# Tuning a minibinder against an Ekhidna carboxypeptidase-like regulatory domain

The starting design is a 94-residue minibinder that rests two helices and their connecting loop against a carboxypeptidase-like regulatory domain-containing protein from Ekhidna sp. All structures and binding effects here are predicted by a model, and none should be taken as an experimental result.

Target sequence: MRILTVLAVLFIGSALNQTADAQLLPTKLRVTVIDGLGNFVEGATVSIYENEADYRASENAVSTMTTDKKGRVTFKDVKPVSYYIEATFDGKNNNGEGVMTSELSEGKINKVNTVIE

Starting binder: EEFIKIRFELKVKTKEGEKSYPVTVYVSKDGKDVEIEFDEEIFKDKKKQKEIANFLVNIAIMIYEDGDDVNTEAIERVMKRNYGVKFEFLEKEQ

Predicted structure:
Amino acid sequence: MRILTVLAVLFIGSALNQTADAQLLPTKLRVTVIDGLGNFVEGATVSIYENEADYRASENAVSTMTTDKKGRVTFKDVKPVSYYIEATFDGKNNNGEGVMTSELSEGKINKVNTVIE
Amino acid sequence: EEFIKIRFELKVKTKEGEKSYPVTVYVSKDGKDVEIEFDEEIFKDKKKQKEIANFLVNIAIMIYEDGDDVNTEAIERVMKRNYGVKFEFLEKEQ
């Protein structure tokens, strides 16, 4: 027997208005932080590192930002390389998943997620 | 009101092998209303069912807002590890 359940979730959000100038766009890294239950995490501290040693030491972060209401941060003017991502909130961290990016695509908004457990 | 449909396939291992279940998330054009449609038989545990639905709704919201080029590998691994399921984004249609 198949029972289809429809869950209605009211989501109050703005339409995302993206106007992109495709000429000489900087390379950006957008990180969305999600918890182990699938919720966006507002107020998480996100740091990015260029190498594993700095990541492991939590030293020499390229940049550090705090996530917004949708659990997102955007690091502007990053290099088109791989980064290590450290995210922390309320004593939890992302050591289990979403630690390292692939090599970022130049001139684009590179969009990844990480999970805090 | 018009909805954008974001479709996933949820693969679950059973004693008889792997079963696939369609899941559809409907997002209104203004982004204010989100609904998810799935087969309740996917899981007997209502808590797990709600948690999986919440993951898929939020993935759909990311696809709606950020596009289908968002990297979801971390979420995919967590869903496999925590619930024993794989998901695959299939399409966005109106």

In the binder's first helix, Phe55, Asn58, Ile61 and Met62 cover the target's Gly36 to Phe40 loop and the neighboring strand. Binder Glu65, Asp66 and Asp69 pair with the target's basic Arg30, Lys70, Arg72 and Lys111. From the second helix, Arg77 and Arg81 reach an acidic patch formed by target Glu97 and Glu117.

Each candidate mutates the parent, meaning the best binder so far.

## Candidate 1

Ile36 to Met, Glu37 to Thr and Ala74 to Leu together rank lower than the starting design. Leu74 extends beyond alanine's contact with target Glu97 to reach Thr114 and Val115, while the two strand positions lose their faint contacts. The binder also gives up some contact with target Leu37 and gains some nearby. These shifts don't clearly explain the drop, and the parent stays.

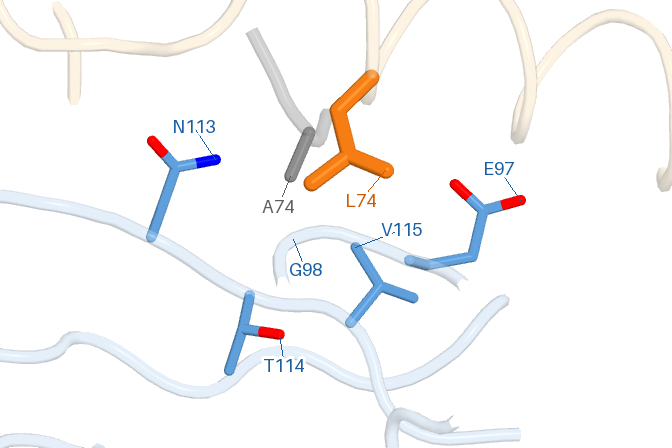
Ala74 to Leu near target Glu97, Thr114 and Val115, with the old side chain gray, the new one orange and target residues blue. Throughout, dashed lines are the polar contacts of just the one model drawn; only those that persist from model to model count as bonds in the text.

## Candidate 2

Asn71 to Asp, Ala74 to Leu and Glu88 to Lys are predicted to be advantageous, and all three carry forward. The pose shifts, with Leu74 lying against target Glu97, Asn113 and Val115. Asp71 keeps the backbone hydrogen bond to target Asn113 but loses the one to Lys111, and binder Lys88 has no lasting contact. Leucine plausibly fills space that alanine leaves open, but it also appears in candidate 1, so its companions evidently matter.

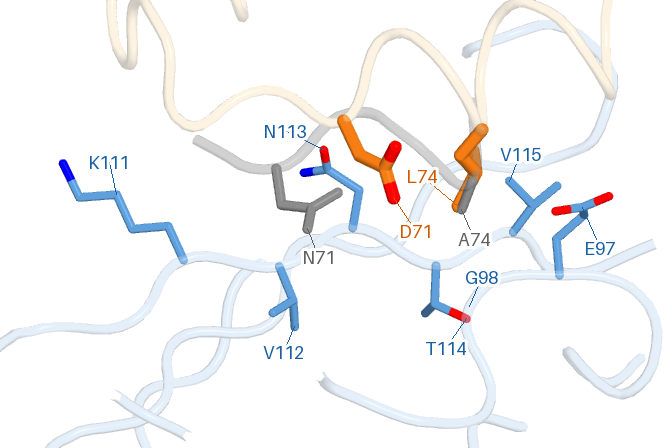
Ala74 to Leu and Asn71 to Asp beside target Glu97, Lys111, Asn113 and Val115.

## Candidate 3

Combining Asn58 to Trp, Leu74 to Phe and Arg77 to Gly scores far below the parent. No reliable pose emerges, so any explanation must be inferred from the parent's contacts. Asn58 hydrogen-bonds to the backbone of target Gly38, where an indole may be too bulky. Phe74 also adds bulk, and Gly77 removes a salt bridge to target Glu97 while probably weakening the helix.

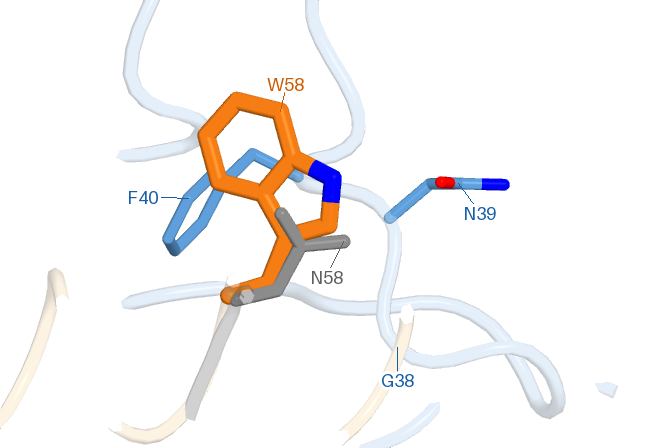
Asn58 to Trp, overlaid on the parent's pose, by target Gly38, Asn39 and Phe40.

## Candidate 4

Phe55 to Tyr, Asp69 to Tyr and Arg81 to Asn are predicted to be severely damaging, leaving the binder's placement uncertain. Phe55 lies against target Leu37 and Gly38, where an added hydroxyl may lack room or a partner. The other mutations remove the charges that pair with target Lys111 and with Glu97 and Glu117.

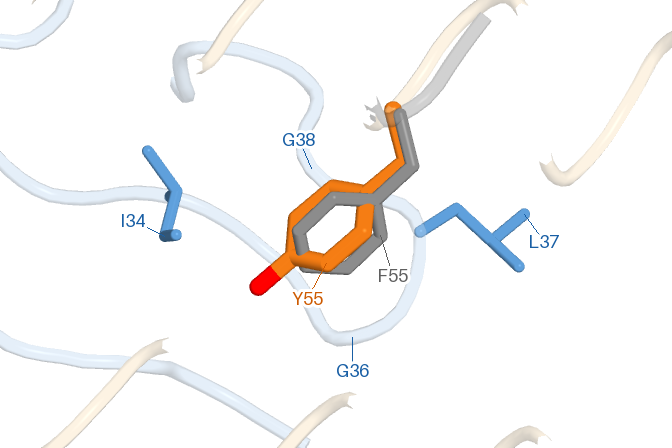
Phe55 to Tyr, placed on the parent's pose, near target Ile34, Leu37 and Gly38.

## Candidate 5

With Val70 to Asn, Leu74 to Asn and Tyr83 to Phe, the design ranks much lower. It still docks: Asn70 and Asn74 both hydrogen-bond to target Asn113, and Phe83 only grazes the target's Gly36 and Leu37. However, leucine's contacts with target Glu97 and Val115 are gone. The new hydrogen bonds may not repay that lost packing, since polar groups must shed water to form them.

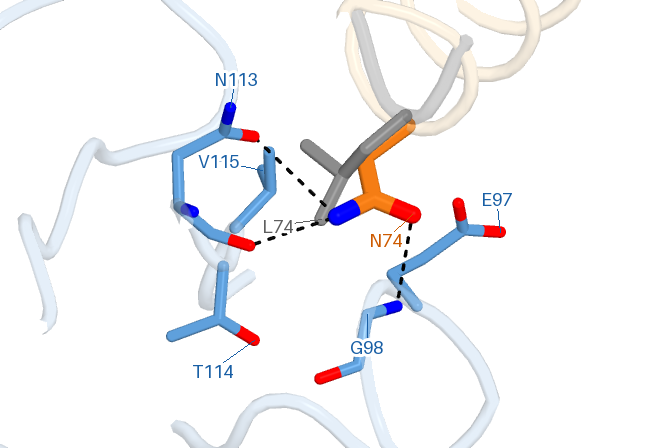
Leu74 to Asn near target Glu97, Asn113 and Val115, with the parent laid onto the new pose.

## Candidate 6

Asp69 to Thr, Asp71 to Thr, Val78 to Ala and Arg81 to Gln are predicted to destabilize the complex greatly. The model cannot place this binder with confidence. Neutral residues at 69 and 81 cannot keep the salt bridges to target Lys111, Glu97 and Glu117, and alanine offers target Val115 less surface than valine does.

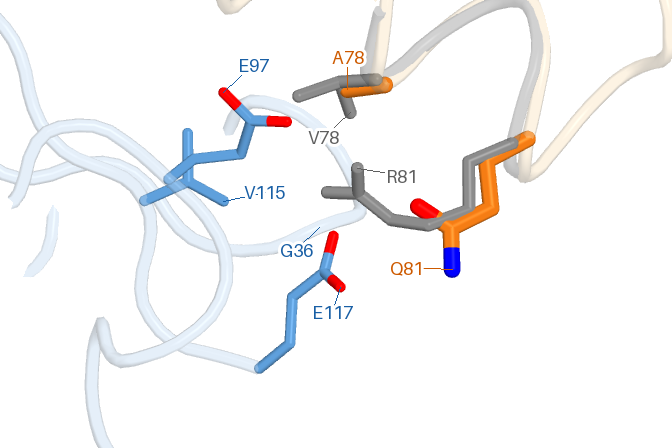
Val78 to Ala and Arg81 to Gln, overlaid on the parent's pose, facing target Glu97, Val115 and Glu117.

## Candidate 7

The set Phe55 to His, Leu74 to Gln and Arg81 to His falls far below the parent in score, with no dependable docking. Two hydrophobic residues, facing target Leu37 and Val115 respectively, turn polar. His81 is shorter than arginine and mostly uncharged, so it probably serves the target's acidic patch poorly.

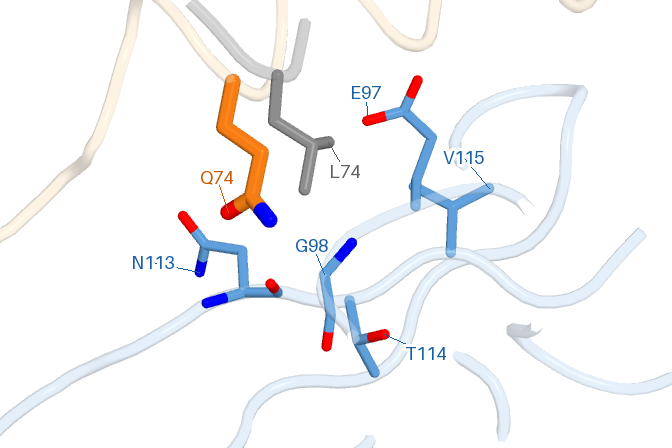
Leu74 to Gln, set on the parent's pose, by target Glu97, Asn113 and Val115.

## Candidate 8

Phe55 to Tyr, Asp66 to Ala and Ile75 to Met rank far lower, and the binding mode is unresolved. Alanine cannot replace the salt bridges from Asp66 to target Arg30 and Arg72. Ile75 only brushes target Ile34, so it has little contact to lose. Tyr55 is again a suspect, though not tested alone.

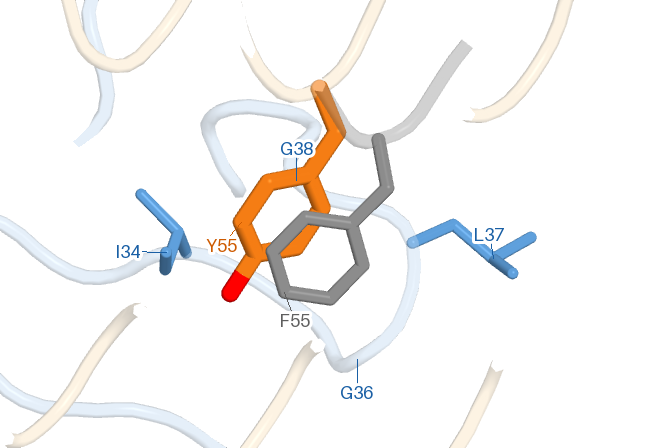
Phe55 to Tyr beside target Ile34, Gly36, Leu37 and Gly38.

## Candidate 9

Heavy damage is predicted for Glu65 to Val, Asp69 to Ser and Arg81 to Asn, which yield no trustworthy pose. The parent's residues form salt bridges with target Lys70 and Arg72, with Lys111, and with Glu97 and Glu117, respectively. Stripping charge from all these sites at once may be too much, though that doesn't show each is essential.

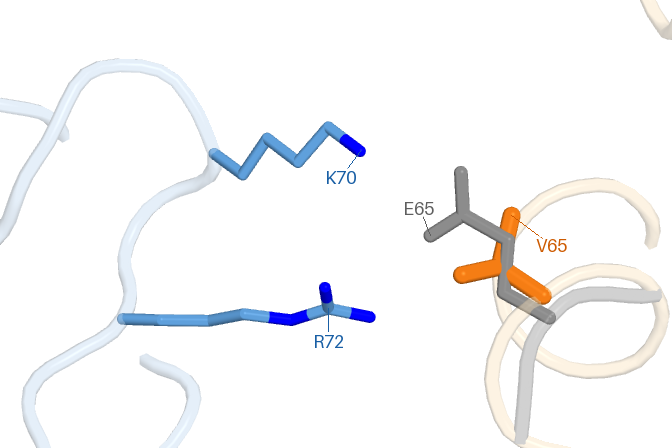
Glu65 to Val, overlaid on the parent's pose, near target Lys70 and Arg72.

## Candidate 10

Glu65 to Asp, Asp69 to Glu and Ile75 to Leu score above the parent and are all kept. Asp65 retains the salt bridges to target Lys70 and Arg72 and now also nestles against Arg72, while Glu69 still pairs with target Lys111. Leu75 makes firm contact with target Ile34, and binder Ile61 and Tyr83 settle against target Phe40 and Leu37. The gain probably reflects a closer fit with the charges preserved.

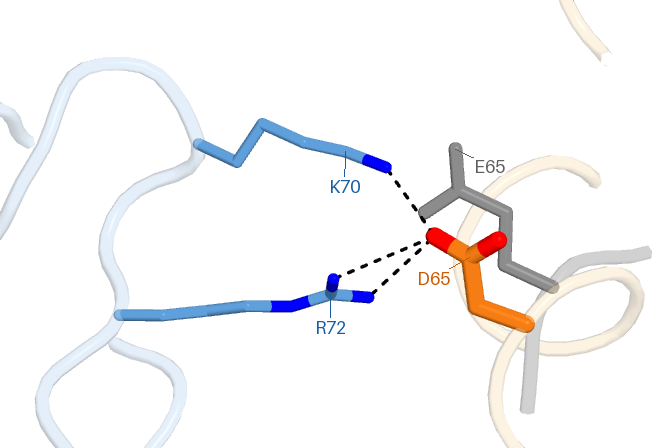
Glu65 to Asp beside target Lys70 and Arg72.

## Candidate 11

Met62 to Ile, Asp65 to Gln and Asn82 to Asp are predicted to destabilize the complex sharply, and no clear pose survives. Flexible Met62 touches target Phe40 and Asn113, a span that branched isoleucine may not cover. Gln65 drops a charge, and Asp82 lacks the side-chain donor that likely lets asparagine bond to the backbone of target Gly36.

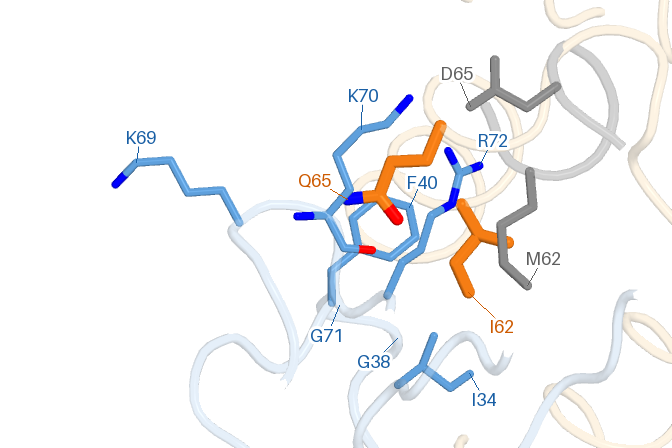
Asp65 to Gln and Met62 to Ile, placed on the parent's pose, near target Phe40, Lys70 and Arg72.

## Candidate 12

Mutating Phe55 to Tyr, Asp65 to Lys and Leu74 to Ala gives a much lower rank and an uncertain pose. Lys65 would face target Lys70 and Arg72, so repulsion is likely. Ala74 probably surrenders the contact with target Val115, and Tyr55 brings a hydroxyl toward the target's nonpolar Ile34 and Leu37.

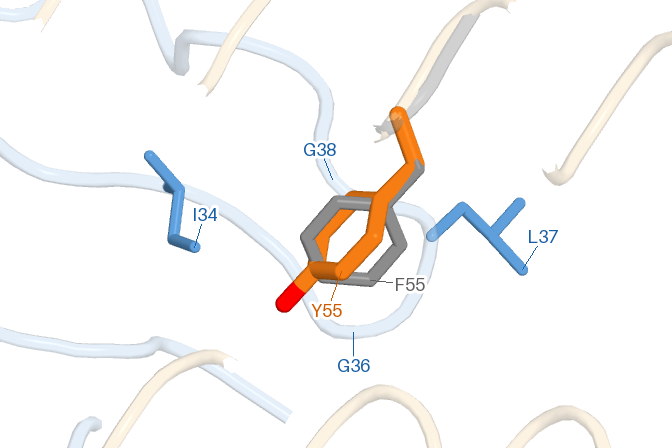
Phe55 to Tyr, overlaid on the parent's pose, by target Ile34, Leu37 and Gly38.

## Candidate 13

Phe55 to Ile, Ile61 to Lys, Asp65 to Gly and Glu69 to Leu score far below the parent, without a credible complex. Isoleucine lacks the flat ring that covers target Leu37 and Gly38, and Lys61 brings a charge to target Phe40. Gly65 offers target Lys70 and Arg72 no side chain at all, while Leu69 cannot form the salt bridge to target Lys111.

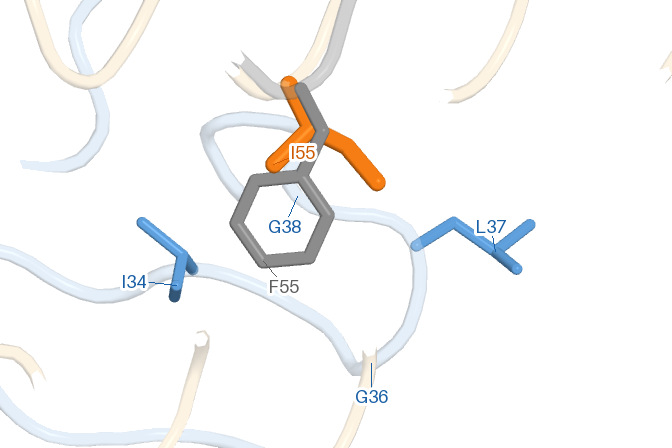
Phe55 to Ile, set on the parent's pose, near target Ile34, Leu37 and Gly38.

## Candidate 14

Together, Phe55 to Tyr, Glu69 to Leu, Leu74 to Arg and Arg77 to Asp are predicted to be highly damaging. Docking is again unreliable. Asp77 would turn a salt bridge with target Glu97 into repulsion. Arg74 could in principle pair with that glutamate, but any such benefit fails to rescue a set that also disturbs the contacts with target Leu37, Lys111 and Val115.

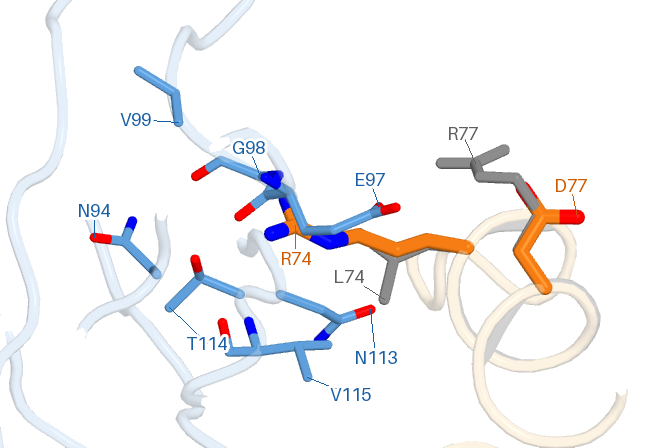
Leu74 to Arg and Arg77 to Asp, overlaid on the parent's pose, around target Glu97 and Val115.

## Candidate 15

Asn58 to Lys, Met62 to Glu and Tyr83 to Leu rank far lower, with the binder's position left in doubt. Asn58 and Met62 both touch target Phe40, and burying charges against that ring is probably costly. Lysine may also be too long to keep the hydrogen bond to target Gly38, and Leu83 removes the ring next to target Leu37.

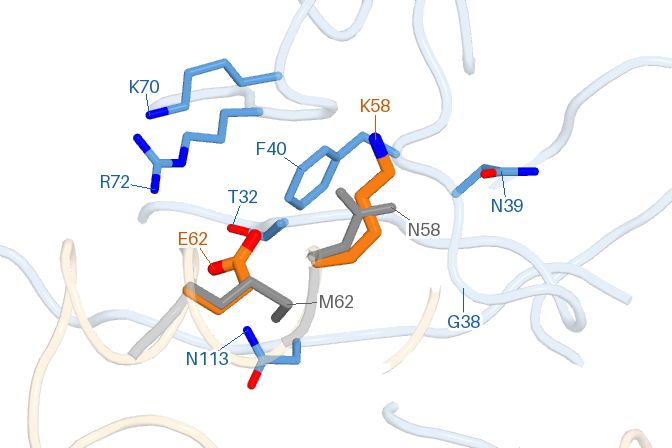
Met62 to Glu and Asn58 to Lys, placed on the parent's pose, by target Gly38, Phe40 and Asn113.

## Candidate 16

A large destabilization is predicted for Met62 to Gln, Asp66 to Tyr, Leu75 to Phe and Arg77 to Glu. No convincing pose is found. Tyr66 forfeits the salt bridges to target Arg30 and Lys111, and Glu77 confronts target Glu97 with a like charge. Gln62 adds polarity beside target Phe40, while Phe75 may crowd target Ile34.

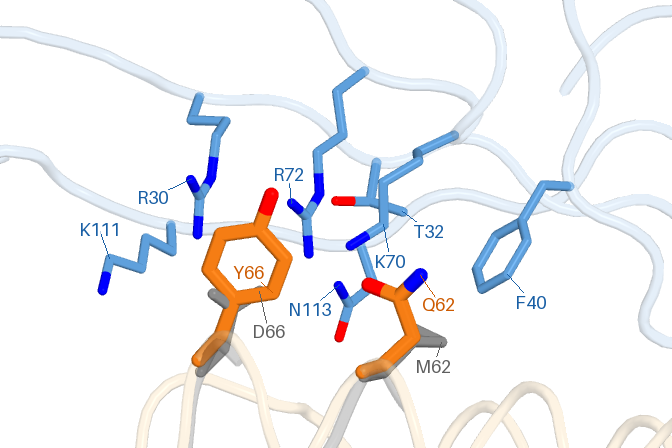
Asp66 to Tyr and Met62 to Gln, overlaid on the parent's pose, near target Arg30, Phe40 and Lys111.

## Candidate 17

Lys50 to Glu, Asp65 to Trp, Tyr83 to Phe and Lys92 to Val rank higher and form the new parent. Trp65 gives up the salt bridges but lies against target Phe40, Lys70 and Arg72, where an indole can offer hydrophobic and possibly cation-pi contact. Phe83 still touches target Leu37, and binder positions 50 and 92 make no persistent contact.

Binder Glu69 gains a hydrogen bond to the backbone of target Lys111, while Asp66 loses its salt bridge to that lysine. Trp65 is the most visible change, but it isn't isolated, so the credit belongs to the set.

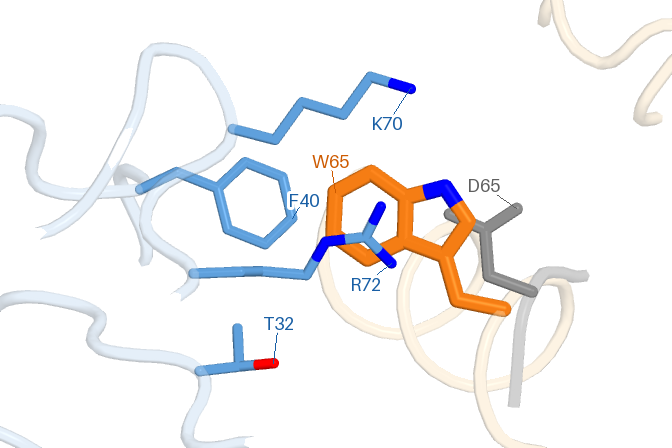
Asp65 to Trp among target Thr32, Phe40, Lys70 and Arg72.

## Candidate 18

Ile61 to Leu, Asp66 to Leu and Val70 to Met score far below the parent and produce no secure pose. Leu61 is a mild change beside target Phe40, and Val70 has only a glancing contact with target Asn113. The likeliest cost is the lost salt bridge between Asp66 and target Arg30.

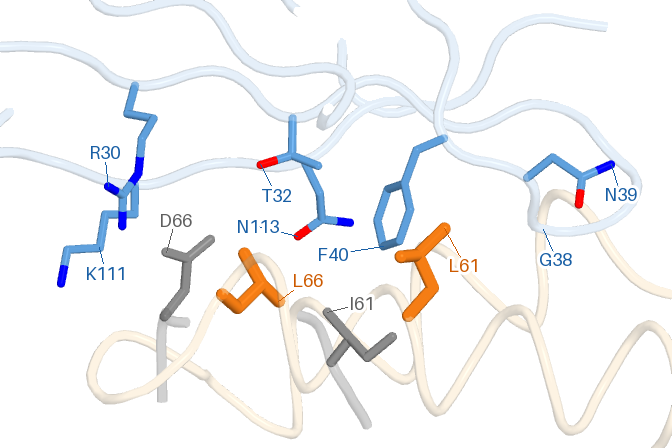
Ile61 to Leu and Asp66 to Leu, set on the parent's pose, near target Arg30, Phe40 and Lys111.

## Candidate 19

Glu51 to Gly, Phe55 to Ser and Arg81 to Lys are predicted to be very damaging, with docking unresolved. Glu51 hardly reaches target Leu37, though glycine could loosen the helix. Serine is too small to cover target Ile34, Leu37 and Gly38 as Phe55 does. Lys81 keeps the charge but may bridge target Glu97 and Glu117 less well than arginine.

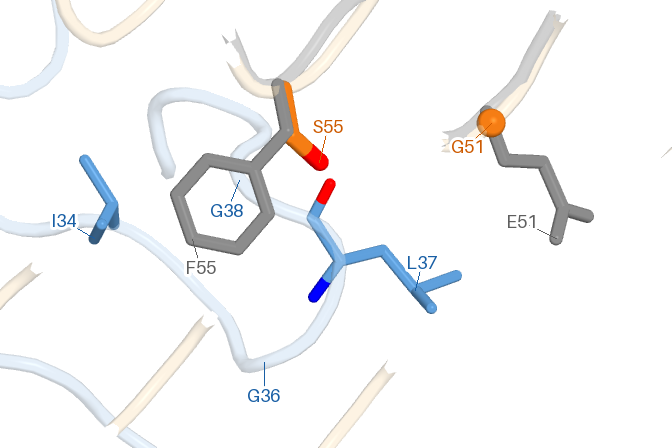
Phe55 to Ser and Glu51 to Gly, overlaid on the parent's pose, by target Ile34, Leu37 and Gly38.

## What this target wants from a binder

The best design is candidate 17, which also carries the mutations of candidates 2 and 10. It ranks far higher than the start, and its predicted interface is confident.

Final binder: EEFIKIRFELKVKTKEGEKSYPVTVYVSKDGKDVEIEFDEEIFKDKKKQEEIANFLVNIAIMIYWDGDEVDTELLERVMKRNFGVKFKFLEVEQ

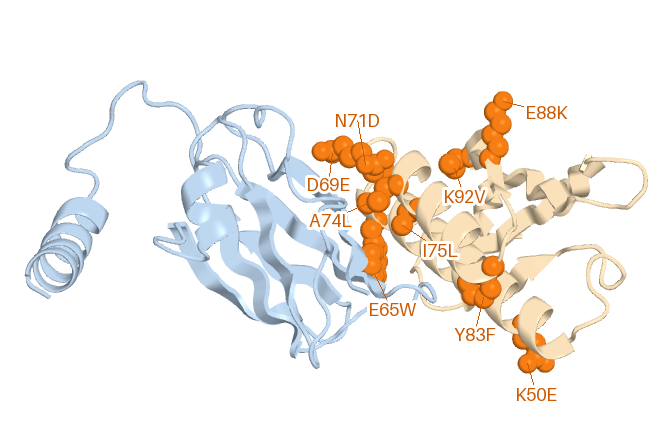
The whole final complex, with the target pale blue, the binder pale orange and side chains that differ from the start as orange spheres.

The predictions favor a hydrophobic core of binder Phe55, Ile61, Met62, Leu75 and Phe83 over the target's Ile34, Leu37 and Phe40, with Leu74 and Val78 against target Val115. Compact amides at binder positions 58 and 82 suit the backbone of target Gly38 and Gly36.

Around that core, they favor complementary charges: binder Asp66 for target Arg30, an acid at binder position 69 for target Lys111, and binder Arg77 and Arg81 for the patch of target Glu97 and Glu117. Binder position 65 accepts either an acid that pairs with target Lys70 and Arg72 or a tryptophan that covers them and reaches Phe40.

The predictions argue against replacing Phe55, even with tyrosine, making binder positions 62 or 74 polar, and removing or reversing the charges at 66, 69, 77 and 81. Because every candidate changes several residues, these are patterns across combinations, and the contribution of any single mutation remains uncertain.